Designing a minibinder against an archaeal nucleotidyltransferase domain protein

The target is an archaeal polymerase beta nucleotidyltransferase domain-containing protein, possibly just one domain of it: MKIKKEQEIIKILFKDPLTPYNSRNISNLVGISHAGSFKALKKLEKREIVKSQKIGNASIYSLNMENPLTLREIEMVLTIEAQNHKRWVEEFRQLKDKINFAILFGSILKREDSAKDIDLLVVADKTMFNEIKSIINKKNKILLKKVHLILQEKKDFEKDMQNKNNAIMKIIKTGVILFGQEEITKNIL

The starting design is a 63-residue minibinder: GRILKISIMDDGAIEIIVLYDDYLYYIIIETDGEIMLLRRAVGEDDLEEIPYDEEFVLELLNN

The two are predicted to dock like this:
Amino acid sequence: MKIKKEQEIIKILFKDPLTPYNSRNISNLVGISHAGSFKALKKLEKREIVKSQKIGNASIYSLNMENPLTLREIEMVLTIEAQNHKRWVEEFRQLKDKINFAILFGSILKREDSAKDIDLLVVADKTMFNEIKSIINKKNKILLKKVHLILQEKKDFEKDMQNKNNAIMKIIKTGVILFGQEEITKNIL
Amino acid sequence: GRILKISIMDDGAIEIIVLYDDYLYYIIIETDGEIMLLRRAVGEDDLEEIPYDEEFVLELLNN
């Protein structure tokens, strides 16, 4: 599935909500002209998917999380991204029905051949922790690269997001949500 | 004004960038024929949309 320039913008705004994005820095990240970025942002604003605020001499854009259609757009974009990593979706499919969401991150995404570990953040109900650990332990007996699991409750993830924890923010910004795209959208403010 | 660039945008629209009176003007001709006019001051990043004015666009395109 191909991702459109407007969808790439949605992904950037979702994954990096603390950066003040304007049409210029969006254009640089997406690789389109400044005017093209402005047009895409205005289309998203007309659709009420993004909103803008004038700060100084710049218009700053963010996702309109009050619009239910925004949540659906985010879910779609994150799902398309996961489809580009089908090997890992298949590898961890056993987790899907046992967790809120899972994020693949770290060097496995950039240099898979030389990566030492498979870094995975899993958010789940505490009652599922032992089963999740058992699944990962079994995989670590088979896989050449070891799964390095970070396991959190939903409330701990929400607290880390509220506190703007640097490691968690970086995991979201650079990672791929393998499962639970709908659930993670509800946890990002 | 001095035309700096003419290009086709990703969605098929035509972008004409004109330097005029210390501003960069972006004349965007949509595929349906509608015209969008944007500008920014040289050295600044903030684009703003201004009302389409046929006479002014002709002035921009006419040195």

The binder sets its strands and loops against a target helix bearing His34, Ala35, Phe38 and Lys39, and also reaches the target's Arg24 and its stretch from Lys54 to Ser59. Every structure and outcome here comes from computer prediction rather than experiment. Each variant is made from the best design so far, the parent sequence, and compared with it. All changes are in the binder.

What does Glu30Asp/Asp45Glu do? Glu30 forms a salt bridge with the target's Lys39, while Asp45 forms one with Arg24 and a backbone hydrogen bond to His34. The swap is predicted to be roughly harmless, though the variant's placement is uncertain. Both charges survive, which may explain the tie. The parent stays.

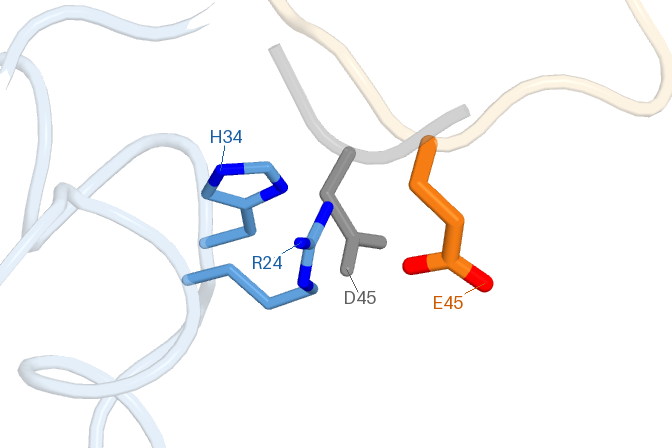
Asp45Glu beside the target's Arg24 and His34, with the old side chain gray, the new one orange and target residues blue. These views use one predicted model apiece and draw its polar contacts as dashes; the description keeps to bonds found in a majority of the models.

How does Glu15Leu fare? Glu15, on the second strand, just grazes the target's Ser33 and Ala35. The change is predicted to impair binding, and no reliable arrangement emerges. Leucine's side chain cannot hydrogen bond, so this spot may prefer a polar group.

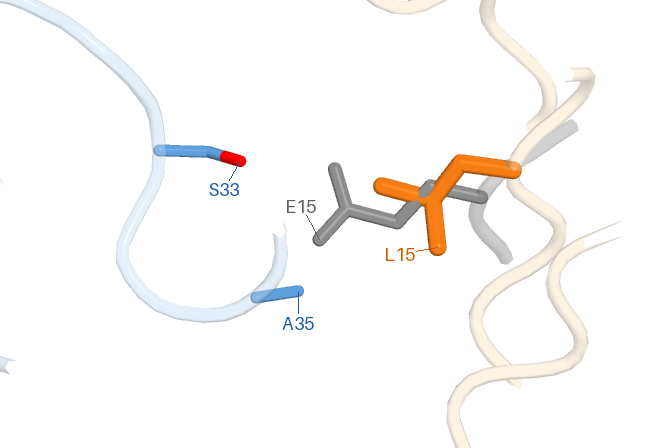
Glu15Leu near the target's Ser33 and Ala35.

What about Met9Val/Asp46Phe? Met9 rests on the target's Ala35. Asp46, in a loop, pairs with the target's Lys54, touches Asn57 and Ala58, and hydrogen bonds to the Ser59 backbone. This variant is predicted to be harmful, with no dependable docking. Valine has less reach and phenylalanine cannot make those polar links, so either could be responsible.

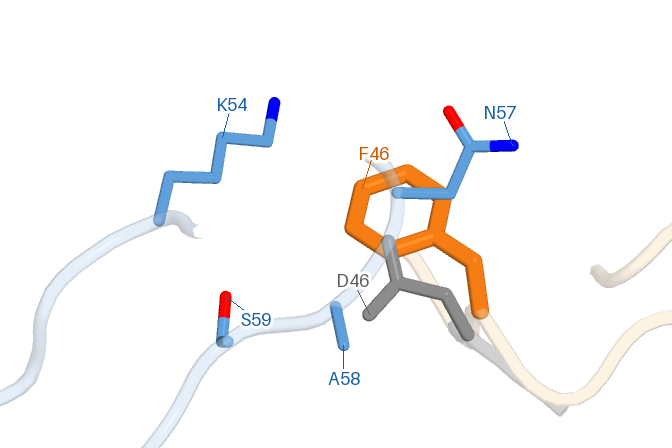
Asp46Phe with the target's Lys54, Asn57, Ala58 and Ser59.

Where does Asp11Glu/Asp45Ser lead? These loop aspartates form salt bridges with the target's Lys39 and Arg24, respectively. The prediction is impaired binding and an unsettled position. Losing the charge opposite Arg24 is a plausible cause, although the longer acid at position 11 may contribute.

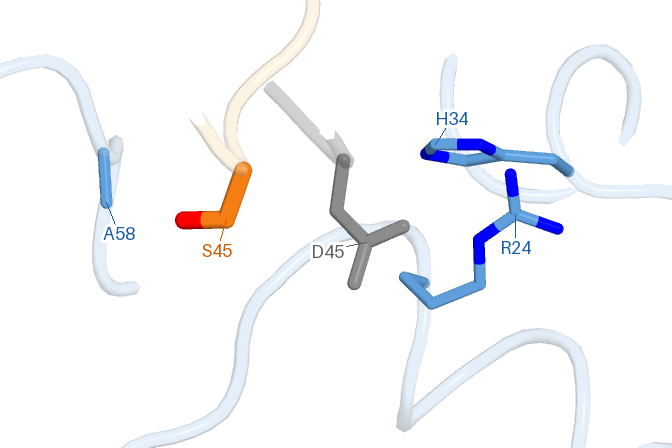
Asp45Ser with the target's Arg24, His34 and Ala58.

Does Glu44Asp matter? Glu44, in a loop, only brushes the target's Asn57. Shortening it is predicted to be harmless. Aspartate keeps the same faint contact, suggesting that little depends on this side chain's length. The parent is retained.

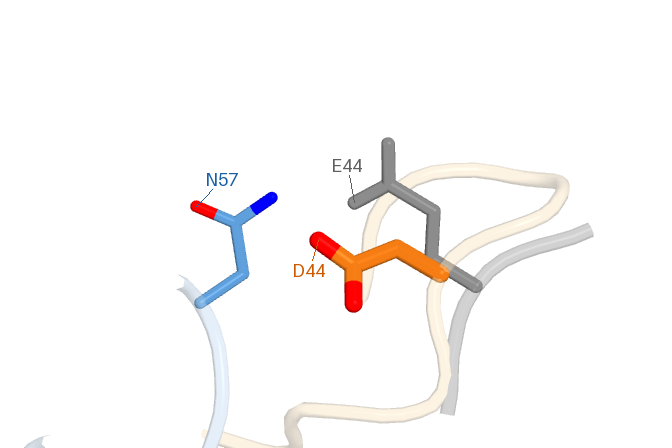
Glu44Asp near the target's Asn57.

What comes of Asp46Glu/Glu49Phe? Asp46 links to the target's Lys54 and Asn57 through Ser59, and Glu49 lies against the target's Phe38. Together the changes are predicted to improve binding, and this becomes the parent sequence. Glu46 gives up Lys54 and Asn57, keeps Ala58 and the Ser59 backbone bond, and adds a second hydrogen bond to Ser59. Phe49 touches both Phe38 and Lys42. Elsewhere, the binder's Asp10 meets the target's Ile32, while its Ile28 eases off Lys39. An aromatic ring probably suits Phe38 better than an acid does, but either change could supply the gain.

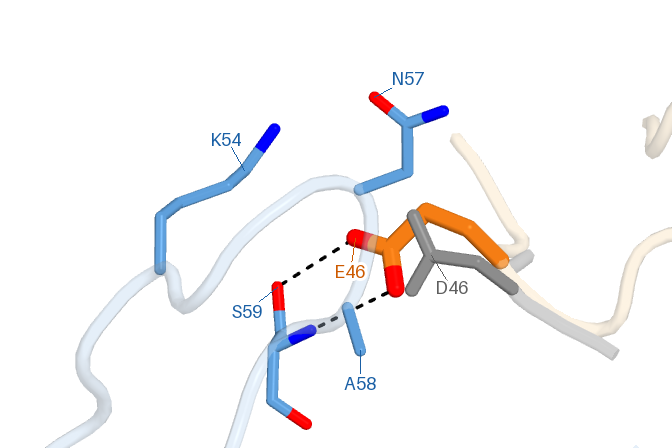
Asp46Glu with the target's Lys54, Asn57, Ala58 and Ser59.

How about Leu38Phe/Asp45Gln? Leu38, on the fourth strand, nestles against the target's Ala35 and Phe38, and Asp45 pairs with Arg24. The combination is predicted to be harmful and cannot be placed with confidence. The ring may crowd the helix, or neutral glutamine may be a poor partner for the arginine.

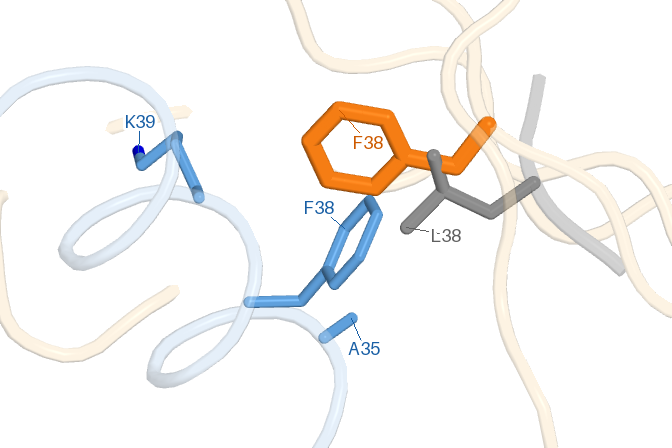
The binder's Leu38Phe with the target's Ala35, Phe38 and Lys39.

What if the only change is Leu38Ile, at that same contact with the target's Ala35 and Phe38? Predicted binding is about unchanged, so the parent keeps leucine. Isoleucine still meets Phe38, but both it and the binder's Met9 lose Ala35. A similar-sized hydrophobic side chain seems adequate here.

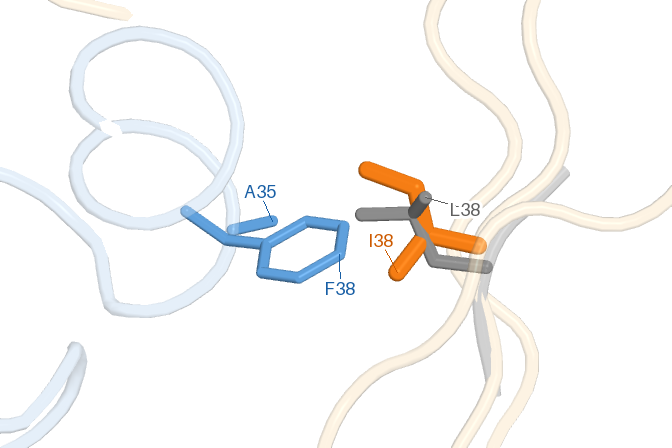
The binder's Leu38Ile with the target's Ala35 and Phe38.

Does Leu58Arg make a difference? Leu58 sits in the binder's helix, without lasting target contact. The change is predicted to be harmless and is not adopted. Arginine finds no steady partner either, presumably because the position lies outside the interface.

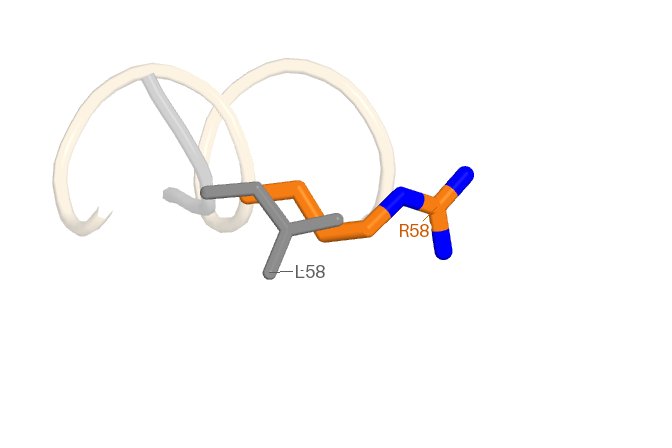
Leu58Arg, with no target residue close enough to draw.

What happens with Ile28Arg/Asp45Glu? Ile28, on the third strand, lightly touches the target's Ala35 and Lys39, and Asp45 pairs with Arg24. The variant is predicted to be very harmful, with no trustworthy placement. Since Asp45Glu appeared earlier in a roughly neutral pair, suspicion falls on arginine, which would put positive charge near Lys39, though it is not tested alone.

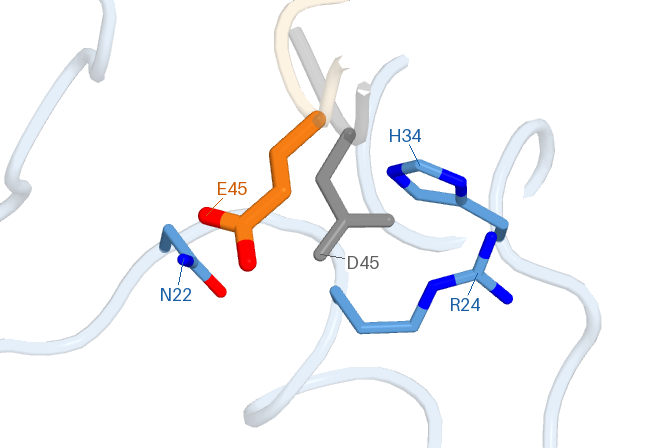
Asp45Glu, with the variant laid onto the earlier design's pose, near the target's Asn22, Arg24 and His34.

And Arg39Tyr/Gly43Asn? Neither Arg39, on the fourth strand, nor Gly43, in the following loop, consistently touches the target. The pair is predicted to be helpful and is carried forward into the parent sequence. The new residues make no steady contacts either, so the interface does not explain the gain.

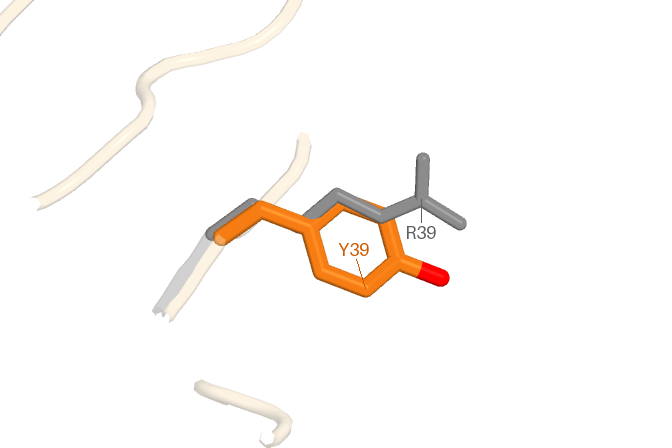
Arg39Tyr, with no target residue close enough to draw.

How does Asp10Glu/Arg40Lys turn out? Asp10 leans on the target's Ile32, and Arg40 sits close to the like-charged Arg24 of the target. The changes are predicted to impair binding. Glu10 trades Ile32 for the target's Lys5, while Lys40 adds contact with His34 but remains near Arg24. Leaving Ile32 without relieving the repulsion may account for the loss.

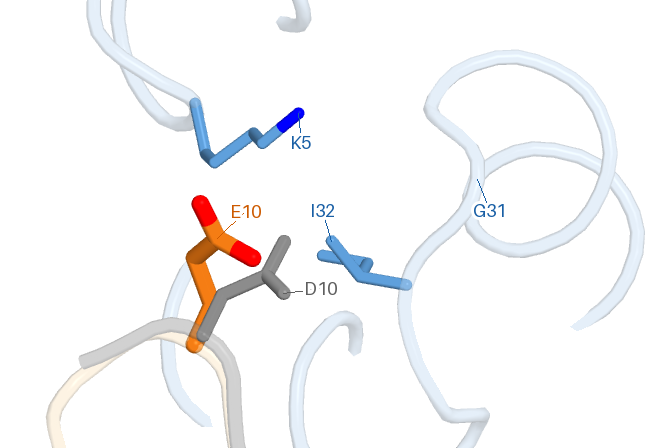
Asp10Glu with the target's Lys5, Gly31 and Ile32.

What is the effect of Ile28Glu/Leu47Ile? Ile28 skims the target's Ala35 and Lys39, and Leu47, in a loop, lies against His34 and Phe38. Binding is predicted to suffer greatly, and the variant has no clear position. A charge may be unwelcome beside nonpolar Ala35, or isoleucine's early branch may fit less well than leucine's shape.

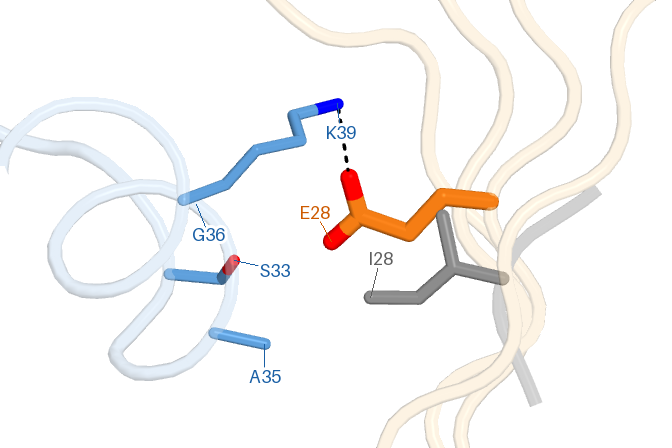
Ile28Glu with the target's Ser33, Ala35, Gly36 and Lys39.

What follows from Tyr26Glu/Asp45Met? Tyr26, on the third strand, covers the target's Ala35, and Asp45 is the partner of Arg24. The pair is predicted to impair binding severely, leaving the docking uncertain. It removes both an aromatic surface and a charge partner, and either loss could matter.

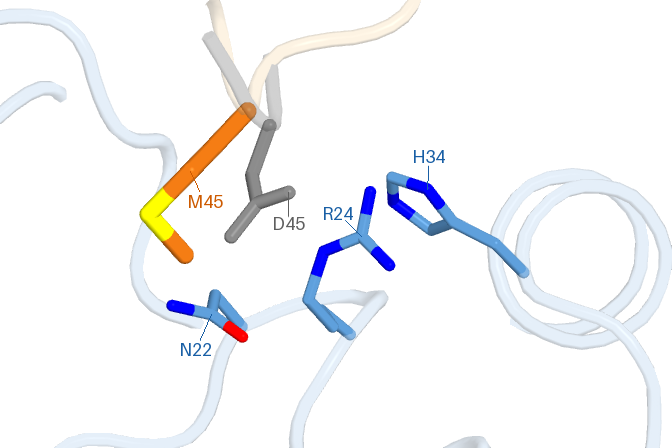
Asp45Met with the target's Asn22, Arg24 and His34.

How does Asp10Ile/Asp11Trp perform? Asp10 touches the target's Ile32, and Asp11 forms a salt bridge with Lys39. This variant is predicted to be very harmful, and no convincing complex forms. Stripping two acids from a loop facing lysine may be costly, as may tryptophan's bulk, but the effects cannot be separated.

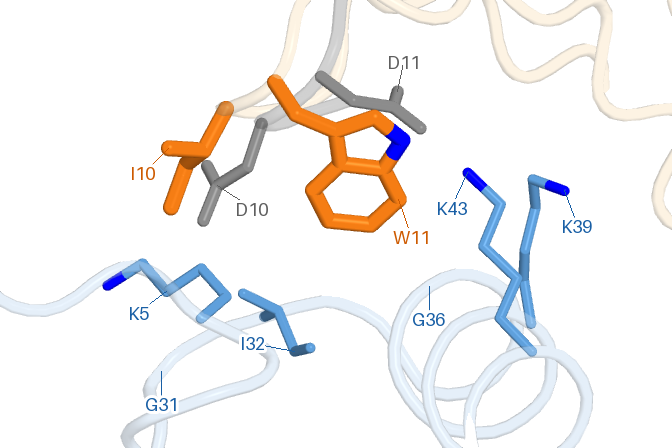
Asp10Ile/Asp11Trp with the target's Lys5, Gly31, Ile32, Gly36, Lys39 and Lys43.

What about Met9Ser/Ile28Phe? Met9 sits on the target's Ala35, while Ile28 makes slight contact with Ala35 and Lys39. The prediction is that these changes impair binding. Phe28 presses on both residues, but Ser9 only grazes Lys39. The binder's Glu30 and Met36 gain the target's Lys43, and its Glu34 pairs with the target's Lys46. Meanwhile, its Arg40 and Asp45 draw back from Arg24, and its Glu46 leaves Ala58. The binder appears to shift, with the new contacts failing to repay the old.

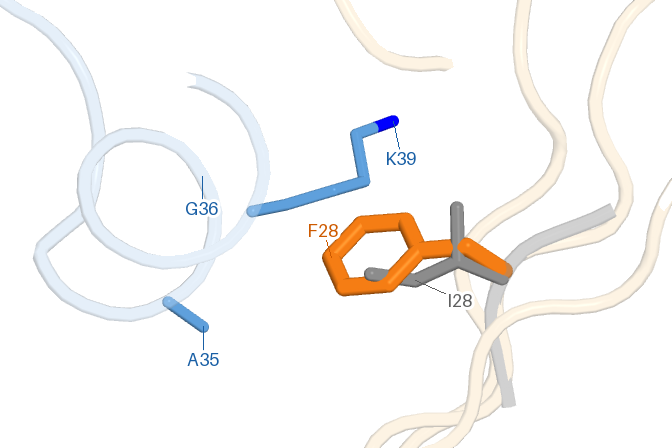
Ile28Phe, with the old binder laid onto the new pose, near the target's Ala35, Gly36 and Lys39.

What does Leu47Trp do? Leu47 fits against the target's His34 and Phe38. This single change is predicted to be very harmful, and the binder can no longer be placed reliably. Tryptophan is probably too large for the space.

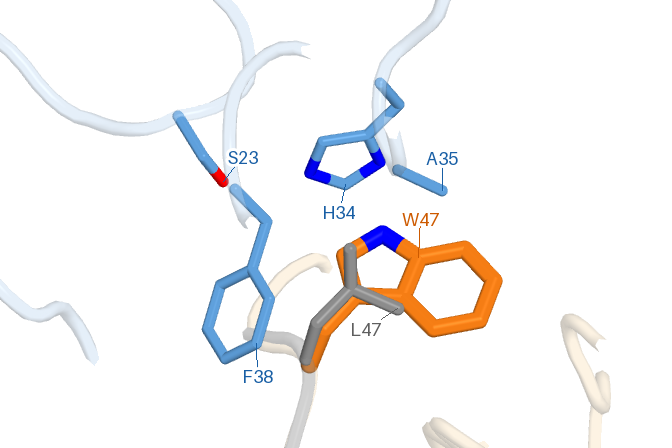
Leu47Trp, with the variant laid onto the earlier design's pose, near the target's Ser23, His34, Ala35 and Phe38.

How does Asp10Tyr fare? Asp10 rests against the target's Ile32. The change is predicted to improve binding greatly, and it is kept. Tyr10 spreads across the target's Lys5, Ile32, Gly36 and Ala40 and hydrogen bonds to Glu6. The binder's Asp11 also gains a salt bridge with Lys43, and its Glu15 a hydrogen bond to Ser33. Small glycine and alanine likely leave room for a flat ring with a polar tip, a combination that neither glutamate nor isoleucine offers.

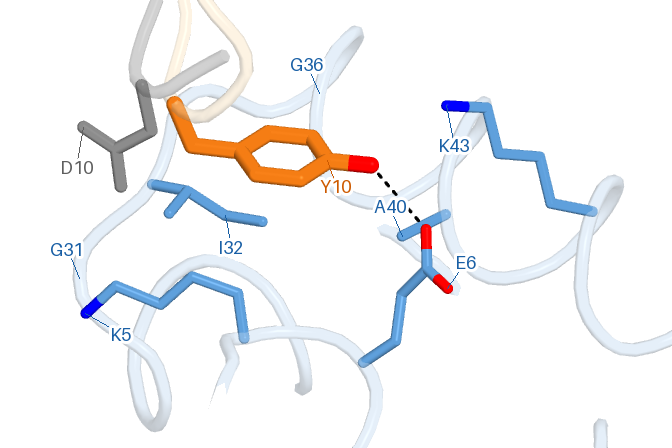
Asp10Tyr with the target's Lys5, Glu6, Gly31, Ile32, Gly36, Ala40 and Lys43.

The best design overall carries Asp10Tyr/Arg39Tyr/Gly43Asn/Asp46Glu/Glu49Phe and is predicted, with a confident interface, to bind far better than the start: GRILKISIMYDGAIEIIVLYDDYLYYIIIETDGEIMLLYRAVNEDELEFIPYDEEFVLELLNN

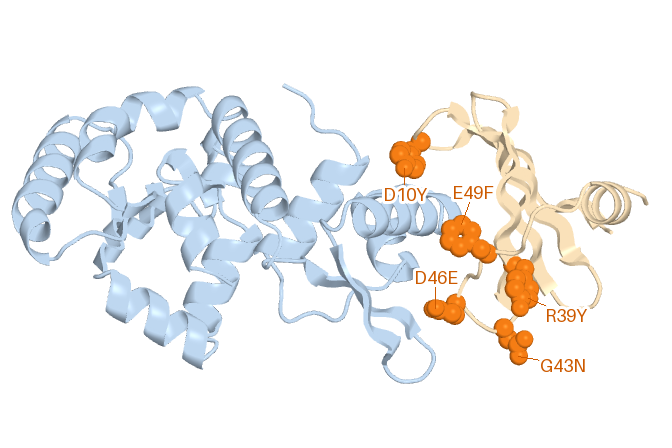
The final complex, with the target pale blue, the binder pale orange and side chains that differ from the start as orange spheres.

So what does this target want? The predictions favor a nonpolar core along its helix. The binder's Met9, Tyr26, Leu38 and Leu47 gather around the target's Ala35, while Leu38, Leu47 and Phe49 cover the target's Phe38. Binder position 38 accepts leucine or isoleucine, and position 47 does best with leucine. The clearest single gain is tyrosine at position 10, reaching over the target's Gly36 and Ala40 and bonding to Glu6.

Around that core, the predictions favor acids. The binder's Asp11 pairs with the target's Lys39 and Lys43, Glu30 with Lys39, and Asp45 with Arg24. Its Glu15 bonds to the target's Ser33, and its Glu46 bonds to Ser59 and, in the final model, pairs with Lys54.

The predictions argue most directly against tryptophan at binder position 47 and leucine at 15. They also disfavor either charge at 28, smaller side chains at 9 and neutral ones at 45, though that evidence comes only from paired changes.